Editing an antibody Fv against a Bradyrhizobium DUF6894 protein

A tyrosine just past a short glycine-threonine loop marks the site on this DUF6894 family protein from an unclassified Bradyrhizobium. Around it lie several strands and a helical face rich in acidic side chains.

Target, possibly one domain of the protein: MPRYVFRIRQGTYSSDVHVDLADHDAAWHEGAKVCSDLIRDVVEDLKDSPEWRLEVSDEADEPLYLFRLTAETFKKE

Starting Fv: VH: EVKLVESGGGLVAPGGSLKLSCAASGFTRRAIIESWVRQTPEKRLEWVAYILAGSSIKYYPDTVKGRFTISRDNAKNTLYLQMSSLKSEDTAIYYCIRRYLAEIYWGQGTTLTVSS VL: DVLMTQTPLSLPVSLGDQASISCRSSQTLLTSYGDNLLEWYLQKPGQSPKLLIYRASNRQSGVPDRFSGSGSGTDFTLKISRVEAEDLGVYYCFQSAHQPRTFGGGTKLEIK

Computed backbone of the complex, before any changes:
């Protein structure tokens, strides 16, 4: 079973989660599930840490998918 | 006020089965990773299972693969470890762990003893 | 499995001393994107482990600045600039760069 790396990043945090999945399409779907499950909590953090990333790579570290949530504040005072 | 409480440990004969539970309370944020880590009588720490948020992705090292199953009940906010074919080497304190980025919480541990 | 070797196994100190604990891994913990996936934990007597340092050198919130982590690749060090009584216990390094995720064997920091 092919191995994938799910790389979670926000602010000064990063972590690799290694997973065995059937193929690239399975990796996309599992990445989407992670994002969907966490989206409310991620959005709450974006004001202070404005980018959250889930990067999906194959075992050769070639990038396949990027799920990215960002928030921008447009300030004029 | 966040709390993780493990339960279900005890004394089991070799070849036996046992299910551990970890009840979470007071958390306002979902975990990215939930895990079981055990500490042997020699004080070695071993990661024995994890489950990734929102997904069926689970990981087991070869030492427990096929014998242990991690699962989660979101409605009860409870993590489980089903253990079977237990060996004396499985004797340990079992901690549950809940992690969101750098925020990490460990429970107090529950003790499994595998002995005849 | 990635072997994590800590030295020393026991480190007797007097309060106020500097302490230094080494962790070596059998494979690099430096990822292709430049992060060392190495953590340090302290387990005080009767307690579960607590995170001190993540990504080799970042202090967890609430950890005093007398704790510092350094190193890259396969060689890592935790330093305590002035040991206090609350620092006593067993220190573990931990890697999440490779599966299975593995801990070092521990270093007991204790009073001389």
């Amino acid at each position: 079973m092919p191995r994938y790396v799910f790389r979670i990043r926000q602010g000064t945090y990063s972590s690799d989660v290694h997973v065995d999945l059937a193929d690239h399409d399975a990796a996309w779907h599992e990445g989407a599930k992670v994002c969907s499950d966490l989206i409310r909590d991620v959005v709450e953090d974006l004001k202070d840490s404005p980018e959250w990333r889930l990067e999906v790579s194959d075992e050769a570290d070639e990038p396949l998918y990027l799920f990215r949530l960002t928030a921008e504040t447009f300030k004029k005072e | 006020e966040v709390k993780l409480v493990e339960s279900g440990g005890g004394l089991v004969a070799p070849g036996g089965s046992l299910k551990l539970s970890c009840a979470a309370s007071g958390f306002t944020r979902r975990a990215i990773i939930e895990s079981w880590v055990r500490q042997t009588p020699e004080k070695r720490l071993e990661w024995v299972a994890y489950i990734l948020a929102g997904s069926s992705i689970k990981y087991y090292p070869d030492t427990v693969k096929g014998r242990f199953t991690i699962s989660r009940d979101n409605a009860k906010n409870t993590l489980y470890l089903q253990m079977s074919s237990l060996k004396s080497e499985d004797t340990a304190i079992y901690y549950c762990i809940r992690r969101y980025l750098a925020e990490i919480y460990w429970g107090q541990g529950t003790t499994l003893t595998v002995s005849s | 499995d990635v072997l994590m070797t800590q030295t020393p196994l026991s480190l007797p100190v007097s309060l106020g001393d500097q302490a230094s604990i080494s962790c070596r891994s059998s494979q690099t913990l430096l990822t292709s994107y430049g992060d060392n996936l190495l953590e340090w934990y302290l387990q005080k007597p009767g307690q579960s482990p607590k995170l001190l340092i993540y990504r080799a050198s970042n202090r967890q919130s609430g950890v005093p600045d007398r704790f510092s982590g350094s190193g890259s690749g396969t060689d890592f060090t935790l330093k305590i600039s002035r040991v206090e009584a609350e620092d006593l216990g067993v220190y573990y390094c931990f890697q999440s760069a490779h599966q299975p995720r593995t801990f070092g064997g521990g270093t007991k920091l204790e009073i001389k």

All structures and outcomes here were predicted by computation, and none was measured. Binder residues are marked HC (heavy chain) or LC (light chain) and numbered sequentially along each chain; unmarked residues are the target's. Each variant was compared with the baseline, the best design up to then.

1. HC R30K/LC T31N. In CDR-H1, HC Arg30 formed a salt bridge with Asp37 and a backbone hydrogen bond to Asp41; in CDR-L1, LC Thr31 grazed Asp16. The modelled interaction got stronger, and this variant became the baseline. HC Lys30 kept both bonds, packed against Asp37 and hydrogen-bonded to its backbone, while LC Asn31 bonded to Ser14 and Asp16. Either set of added polar contacts could have helped.

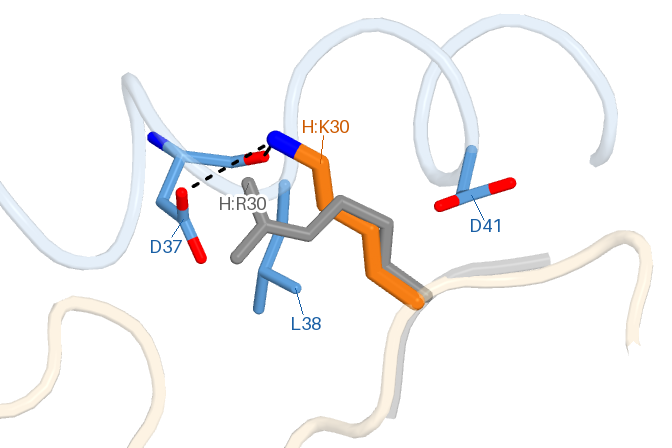
HC R30K near Asp37, Leu38 and Asp41, with the old side chain gray, the new one orange and target residues blue. Here and below, any dashes link polar atoms that lie close in one sampled model; the discussion ignores those that don't recur across predictions.

2. HC L101F. HC Leu101, in CDR-H3, rested on Tyr13. The variant was predicted to bind worse. The phenylalanine spread across Ile8, Arg9, Gln10, Tyr13, Ser14 and Ser15, but neighboring HC Tyr100 lost its hold on Asp41 and Val42, and HC Ile32 left Leu38. In these surroundings, the ring may have gained strand contact at the expense of the helix.

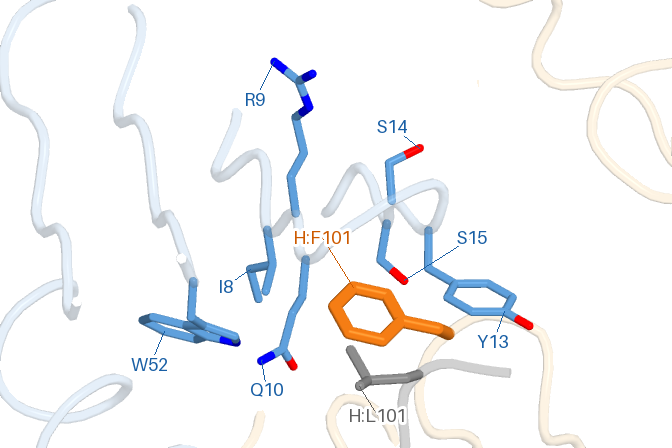
HC L101F among Ile8, Gln10, Tyr13 and Trp52.

3. LC D35Y/L37M. In CDR-L1, LC Asp35 paired with Arg9 and hydrogen-bonded to Ser14, while LC Leu37 lay across Ser14, Ser15 and Asp16. The modelled interaction became much weaker. Tyrosine offered Arg9 only an uncharged hydrogen bond, and methionine hardly reached the strand. The lost salt bridge, looser packing or both may have been responsible.

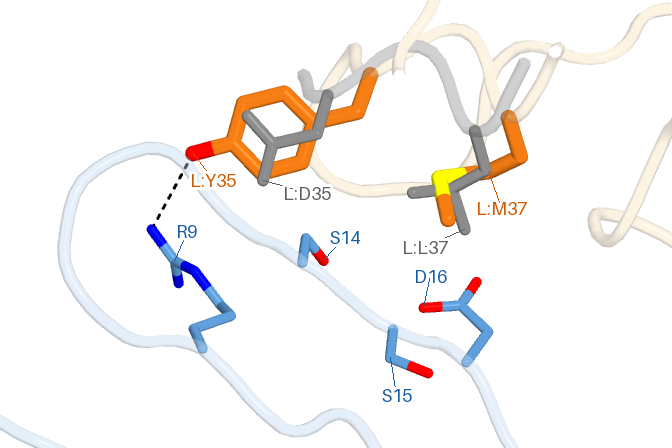
LC D35Y/L37M beside Arg9, Ser14, Ser15 and Asp16.

4. HC R99H/LC R55F. HC Arg99, in CDR-H3, packed against and hydrogen-bonded to Tyr13. LC Arg55, in CDR-L2, lay against Thr12 and bonded to its backbone, close to the like charge of Arg9. Predicted binding worsened. Histidine found no stable partner, and phenylalanine settled on Ser14. Losing the hydrogen bonds apparently outweighed any relief from repulsion.

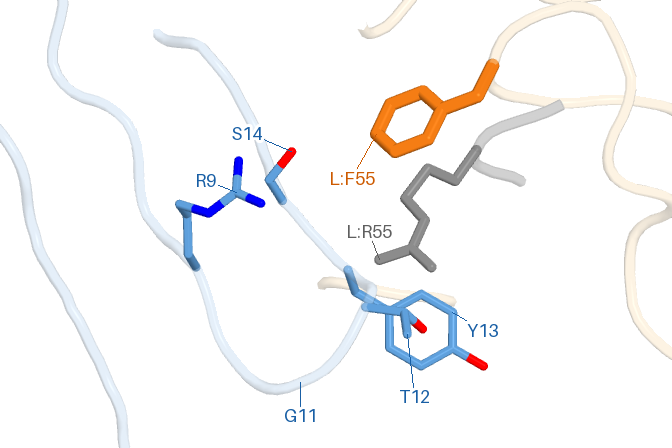
LC R55F near Arg9, Thr12 and Ser14.

5. LC N58Y. LC Asn58, in CDR-L2, only brushed Thr12. This variant was predicted to bind better and became the baseline. The tyrosine packed on Thr12, taking over that role from LC Arg55. Its longer reach and flat ring probably covered the target's loop more effectively.

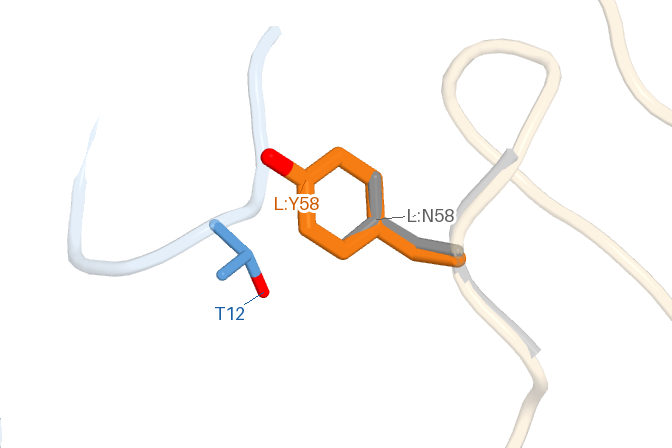
LC N58Y next to Thr12.

6. HC R29K. HC Arg29, in CDR-H1, leaned on Asp41 and formed a salt bridge with Asp45. The modelled interaction was essentially unchanged, so the baseline stayed. Lysine reproduced both contacts, suggesting that either long, positive side chain suited this acidic patch.

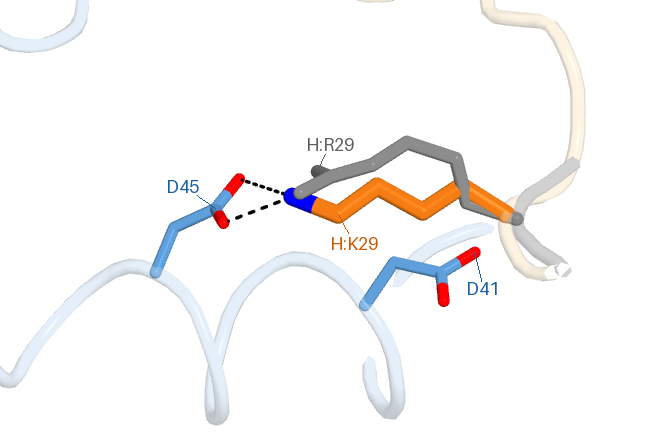
HC R29K facing Asp41 and Asp45.

7. HC K30M/HC L52P/LC L37M/LC Y54H. HC Lys30 paired with Asp37, and HC Leu52, in CDR-H2, contacted Phe6, Val17 and Val34. LC Leu37 covered Ser14 to Asp16, while framework residue LC Tyr54 hydrogen-bonded to Thr12 and packed on it and Tyr13. Together, the edits greatly weakened the modelled interaction. The Asp37 salt bridge vanished, proline retained only Val17, LC Met37 lost Ser14, and histidine lost Thr12. No single loss could be assigned the blame.

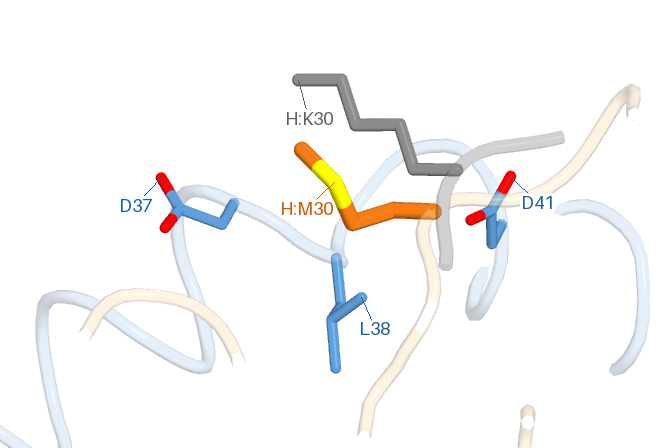
HC K30M alongside Asp37, Leu38 and Asp41.

8. LC L37A/Y54M. LC Leu37 packed along Ser14 to Asp16, and LC Tyr54 engaged Thr12 and Tyr13. The prediction was for much worse binding. Alanine scarcely reached Asp16, and methionine kept Tyr13 but had no hydroxyl for Thr12. The light chain's grip on this strand and loop probably loosened.

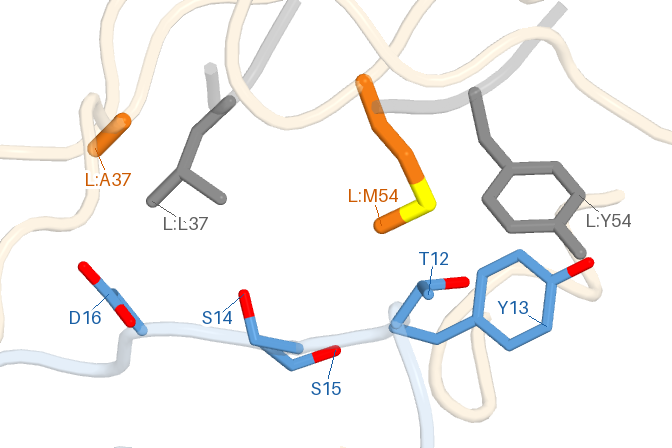
LC Y54M/L37A along the stretch from Thr12 to Asp16.

9. HC A102L. HC Ala102, in CDR-H3, made only glancing contact with Tyr13. Predicted binding held level, and the edit was not kept. Leucine did pack on Tyr13, but extra nonpolar contact there evidently added little.

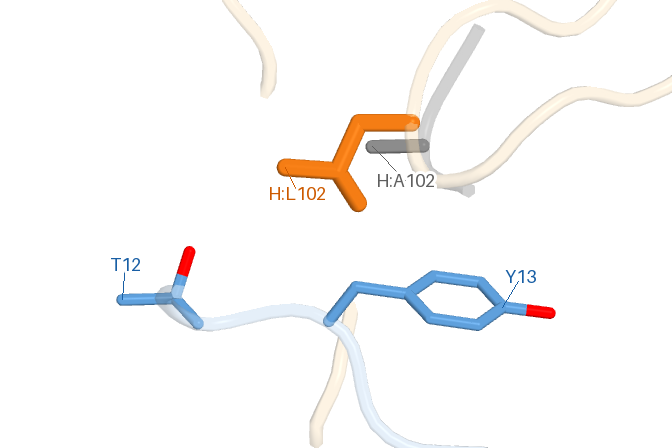
HC A102L near Thr12 and Tyr13.

10. HC A31L. HC Ala31, in CDR-H1, sat just within reach of Leu38. The modelled interaction weakened. Leucine touched Leu38 no more than alanine had, while HC Ile32 lost Trp52 and HC Ala53 lost Leu38. The extra bulk may have disturbed its neighbors, though its own contacts explained nothing.

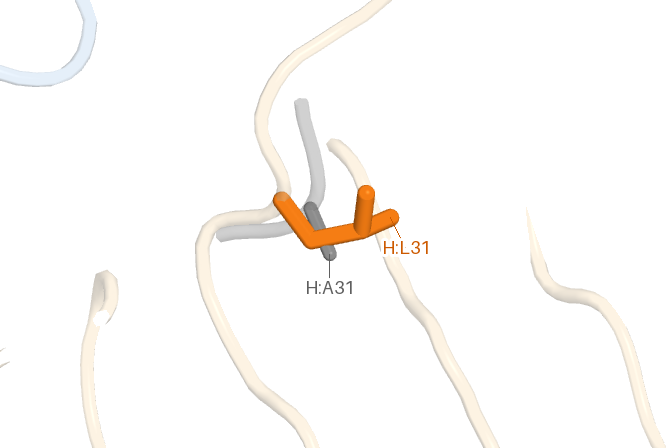
HC A31L, with no target residue close enough to be drawn.

11. HC L52H/S55K. In CDR-H2, HC Leu52 sat against Phe6, Val17 and Val34, and HC Ser55 skimmed Glu30. The variant was predicted to bind about as well as the baseline, which remained in place. Histidine gave up Phe6, while lysine formed a salt bridge with Asp37. A loss and a gain may have cancelled out.

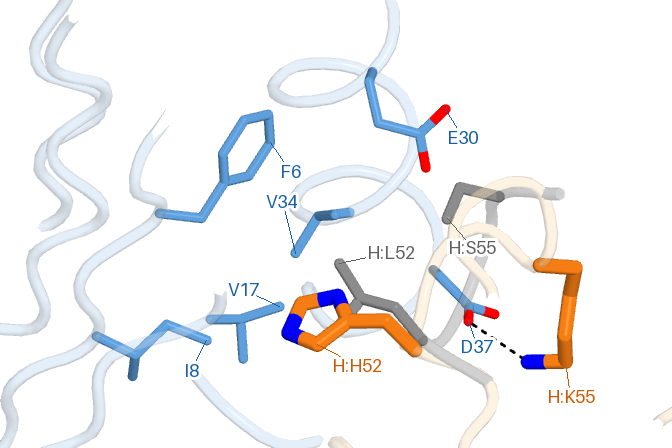
HC L52H/S55K near Phe6, Val17, Glu30, Val34 and Asp37.

12. HC I32L/HC L101F/HC E103T/LC Y33D. HC Ile32, in CDR-H1, touched Leu38 and Trp52. In CDR-H3, HC Leu101 touched Gln10 and Tyr13, and HC Glu103 had no lasting contact. LC Tyr33, in CDR-L1, packed on Arg7, Arg9 and Glu55 and hydrogen-bonded to Arg53 and Glu55. The modelled interaction strengthened, and all four edits entered the baseline. HC Leu32 packed on Ile8 and Tyr13, while HC Phe101 reached Ile8, Gln10, Tyr13, Val42 and Trp52. HC Thr103 stayed clear of the target, and LC Asp33 lay against Arg7, near the like-charged Glu55. Because HC L101F alone had worsened predicted binding, context seemed to matter. HC Leu32 may have let the ring settle between strand and helix, but no variant isolated that pairing.

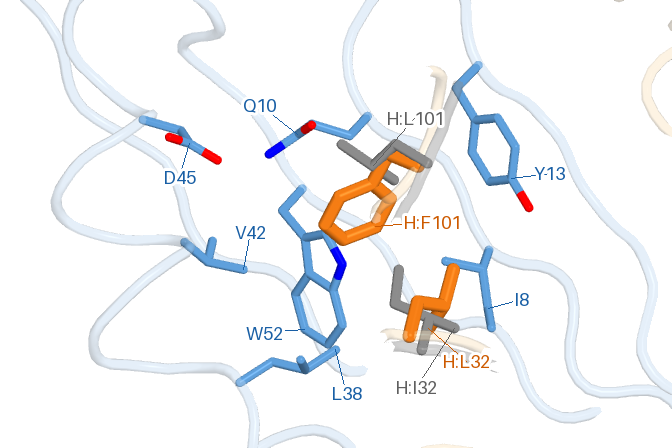
HC L101F/I32L among Ile8, Tyr13, Leu38, Val42 and Trp52.

13. LC D35W/Q99K. LC Asp35 held Arg9 and Ser14, and LC Gln99, in CDR-L3, packed on His18 and bonded to its backbone. Predicted binding fell sharply. Tryptophan lay on Arg9, Thr12 and Ser14 without the salt bridge or hydrogen bond. Lysine gained a salt bridge with Asp20 but lost the His18 bond and approached the positive Arg3. Either edit could have spoiled the polar match.

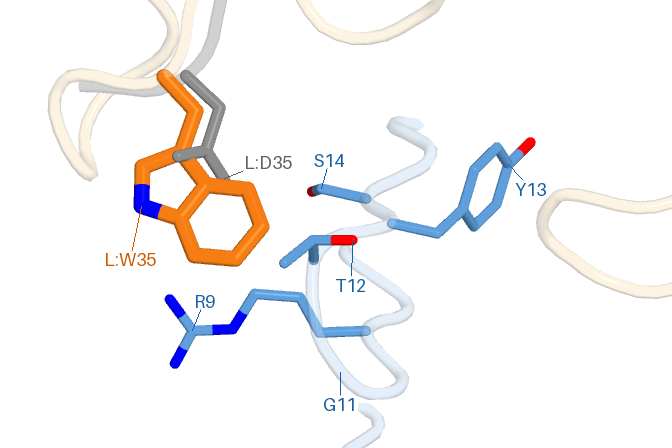
LC D35W beside Arg9, Thr12 and Ser14.

14. LC R55Y. LC Arg55 hydrogen-bonded to the Thr12 backbone, close to Arg9. This single edit left the modelled interaction far weaker. Tyrosine packed on Ser14 and bonded to that backbone instead, while HC Leu32 and HC Arg99 both came away from Tyr13. Like phenylalanine in variant 4, the ring abandoned Thr12, suggesting that arginine's bond helped position the loop despite the nearby positive charge.

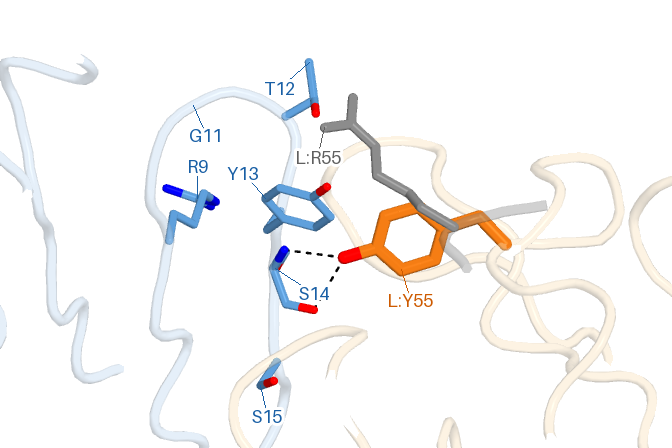
LC R55Y near Arg9, Thr12, Tyr13 and Ser14.

15. HC R29I/LC L37Q. HC Arg29 engaged Asp41 and Asp45, and LC Leu37 spanned Ser14 to Asp16. The variant was predicted to bind far worse. Isoleucine made no stable contact, and HC Lys30 swapped Asp37 for Glu44 and Asp45. Glutamine bonded to the Asp16 backbone but lost Ser14. One positive residue perhaps could not serve the whole acidic face, although the light-chain edit may also have contributed.

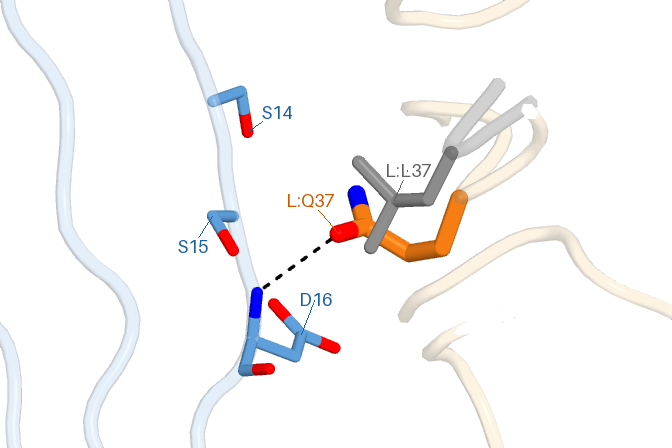
LC L37Q against Ser14, Ser15 and Asp16.

16. LC L37Q/Y54W. LC Leu37 rested on Ser14 to Asp16, and LC Tyr54 packed against and hydrogen-bonded to Thr12. A weaker modelled interaction followed. Glutamine only grazed Asp16 this time, and tryptophan covered Thr12 and Tyr13 without the hydrogen bond. The larger ring apparently did not make up for the lost bond and strand packing.

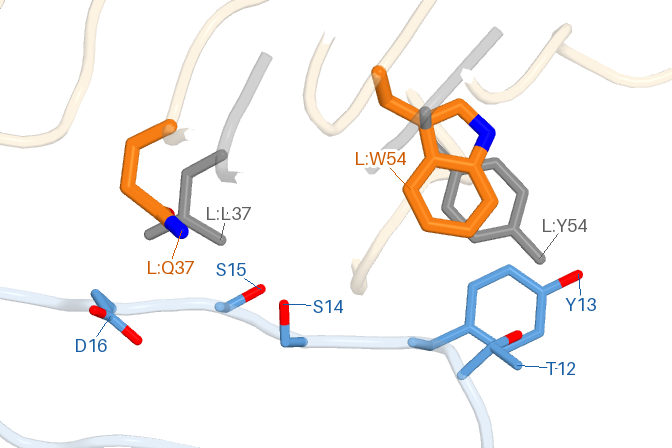
LC Y54W/L37Q near Thr12, Tyr13 and Asp16.

17. LC D35G/R55Y. LC Asp35 was bonded to Arg9 and Ser14, and LC Arg55 to the Thr12 backbone. The pair was predicted to bind worse. Glycine lost touch with the target, and tyrosine again lay on Ser14. The decline was smaller than with LC R55Y alone, so it could not be pinned on the missing salt bridge. Glycine may have made room for the ring.

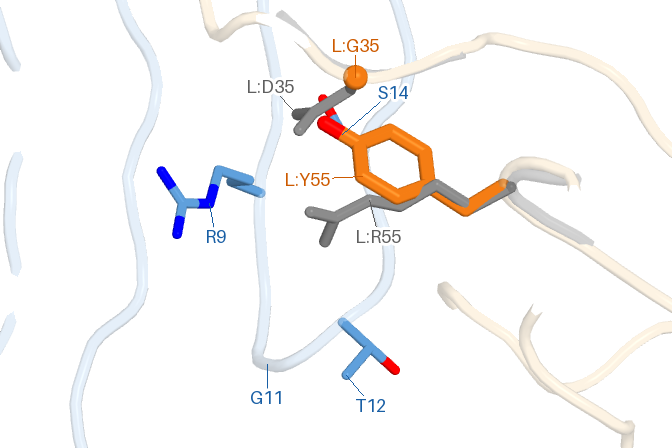
LC R55Y/D35G near Arg9, Thr12 and Ser14.

The best design was variant 12, carrying HC R30K/I32L/L101F/E103T and LC T31N/Y33D/N58Y. It was predicted to bind far better than the starting Fv, with a confidently modelled interface.

Final Fv: VH: EVKLVESGGGLVAPGGSLKLSCAASGFTRKALIESWVRQTPEKRLEWVAYILAGSSIKYYPDTVKGRFTISRDNAKNTLYLQMSSLKSEDTAIYYCIRRYFATIYWGQGTTLTVSS VL: DVLMTQTPLSLPVSLGDQASISCRSSQTLLNSDGDNLLEWYLQKPGQSPKLLIYRASYRQSGVPDRFSGSGSGTDFTLKISRVEAEDLGVYYCFQSAHQPRTFGGGTKLEIK

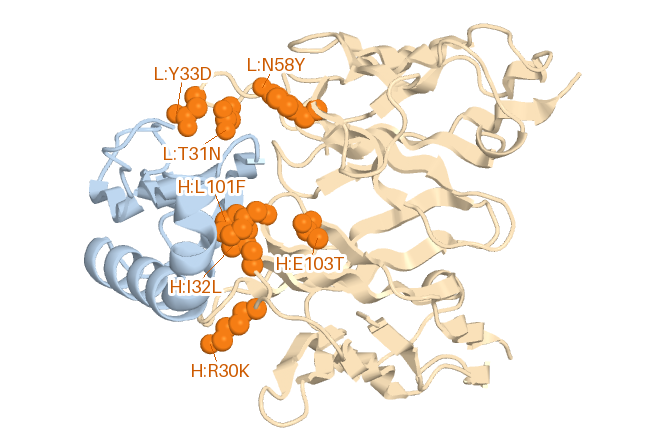
The final complex, with the target pale blue, the binder pale orange and side chains differing from the start as orange spheres.

On the acidic helix, the predictions favored positive side chains: arginine or lysine at HC 29 for Asp45, and lysine at HC 30 for Asp37, with HC Tyr100 bonding to Asp41 and Asp45. Between helix and strands they favored nonpolar packing, with HC Leu52 on Phe6, Val17 and Val34, and HC Phe101 near Ile8, Tyr13 and Trp52. That phenylalanine was favored only alongside the other edits of variant 12.

Around Thr12, the preferred residues were LC Tyr58 for packing and LC Tyr54 and LC Arg55 for hydrogen bonds. Along the strand, they were LC Asp35 for Arg9, LC Leu37 over Ser14 to Asp16, and LC Asn31 for Asp16. Every variant that replaced LC Asp35, LC Leu37 or LC Tyr54 was predicted to bind worse, though always with other edits present. The predictions argued against an aromatic ring at LC 55, leucine at HC 31, and stripping positive charge from CDR-H1.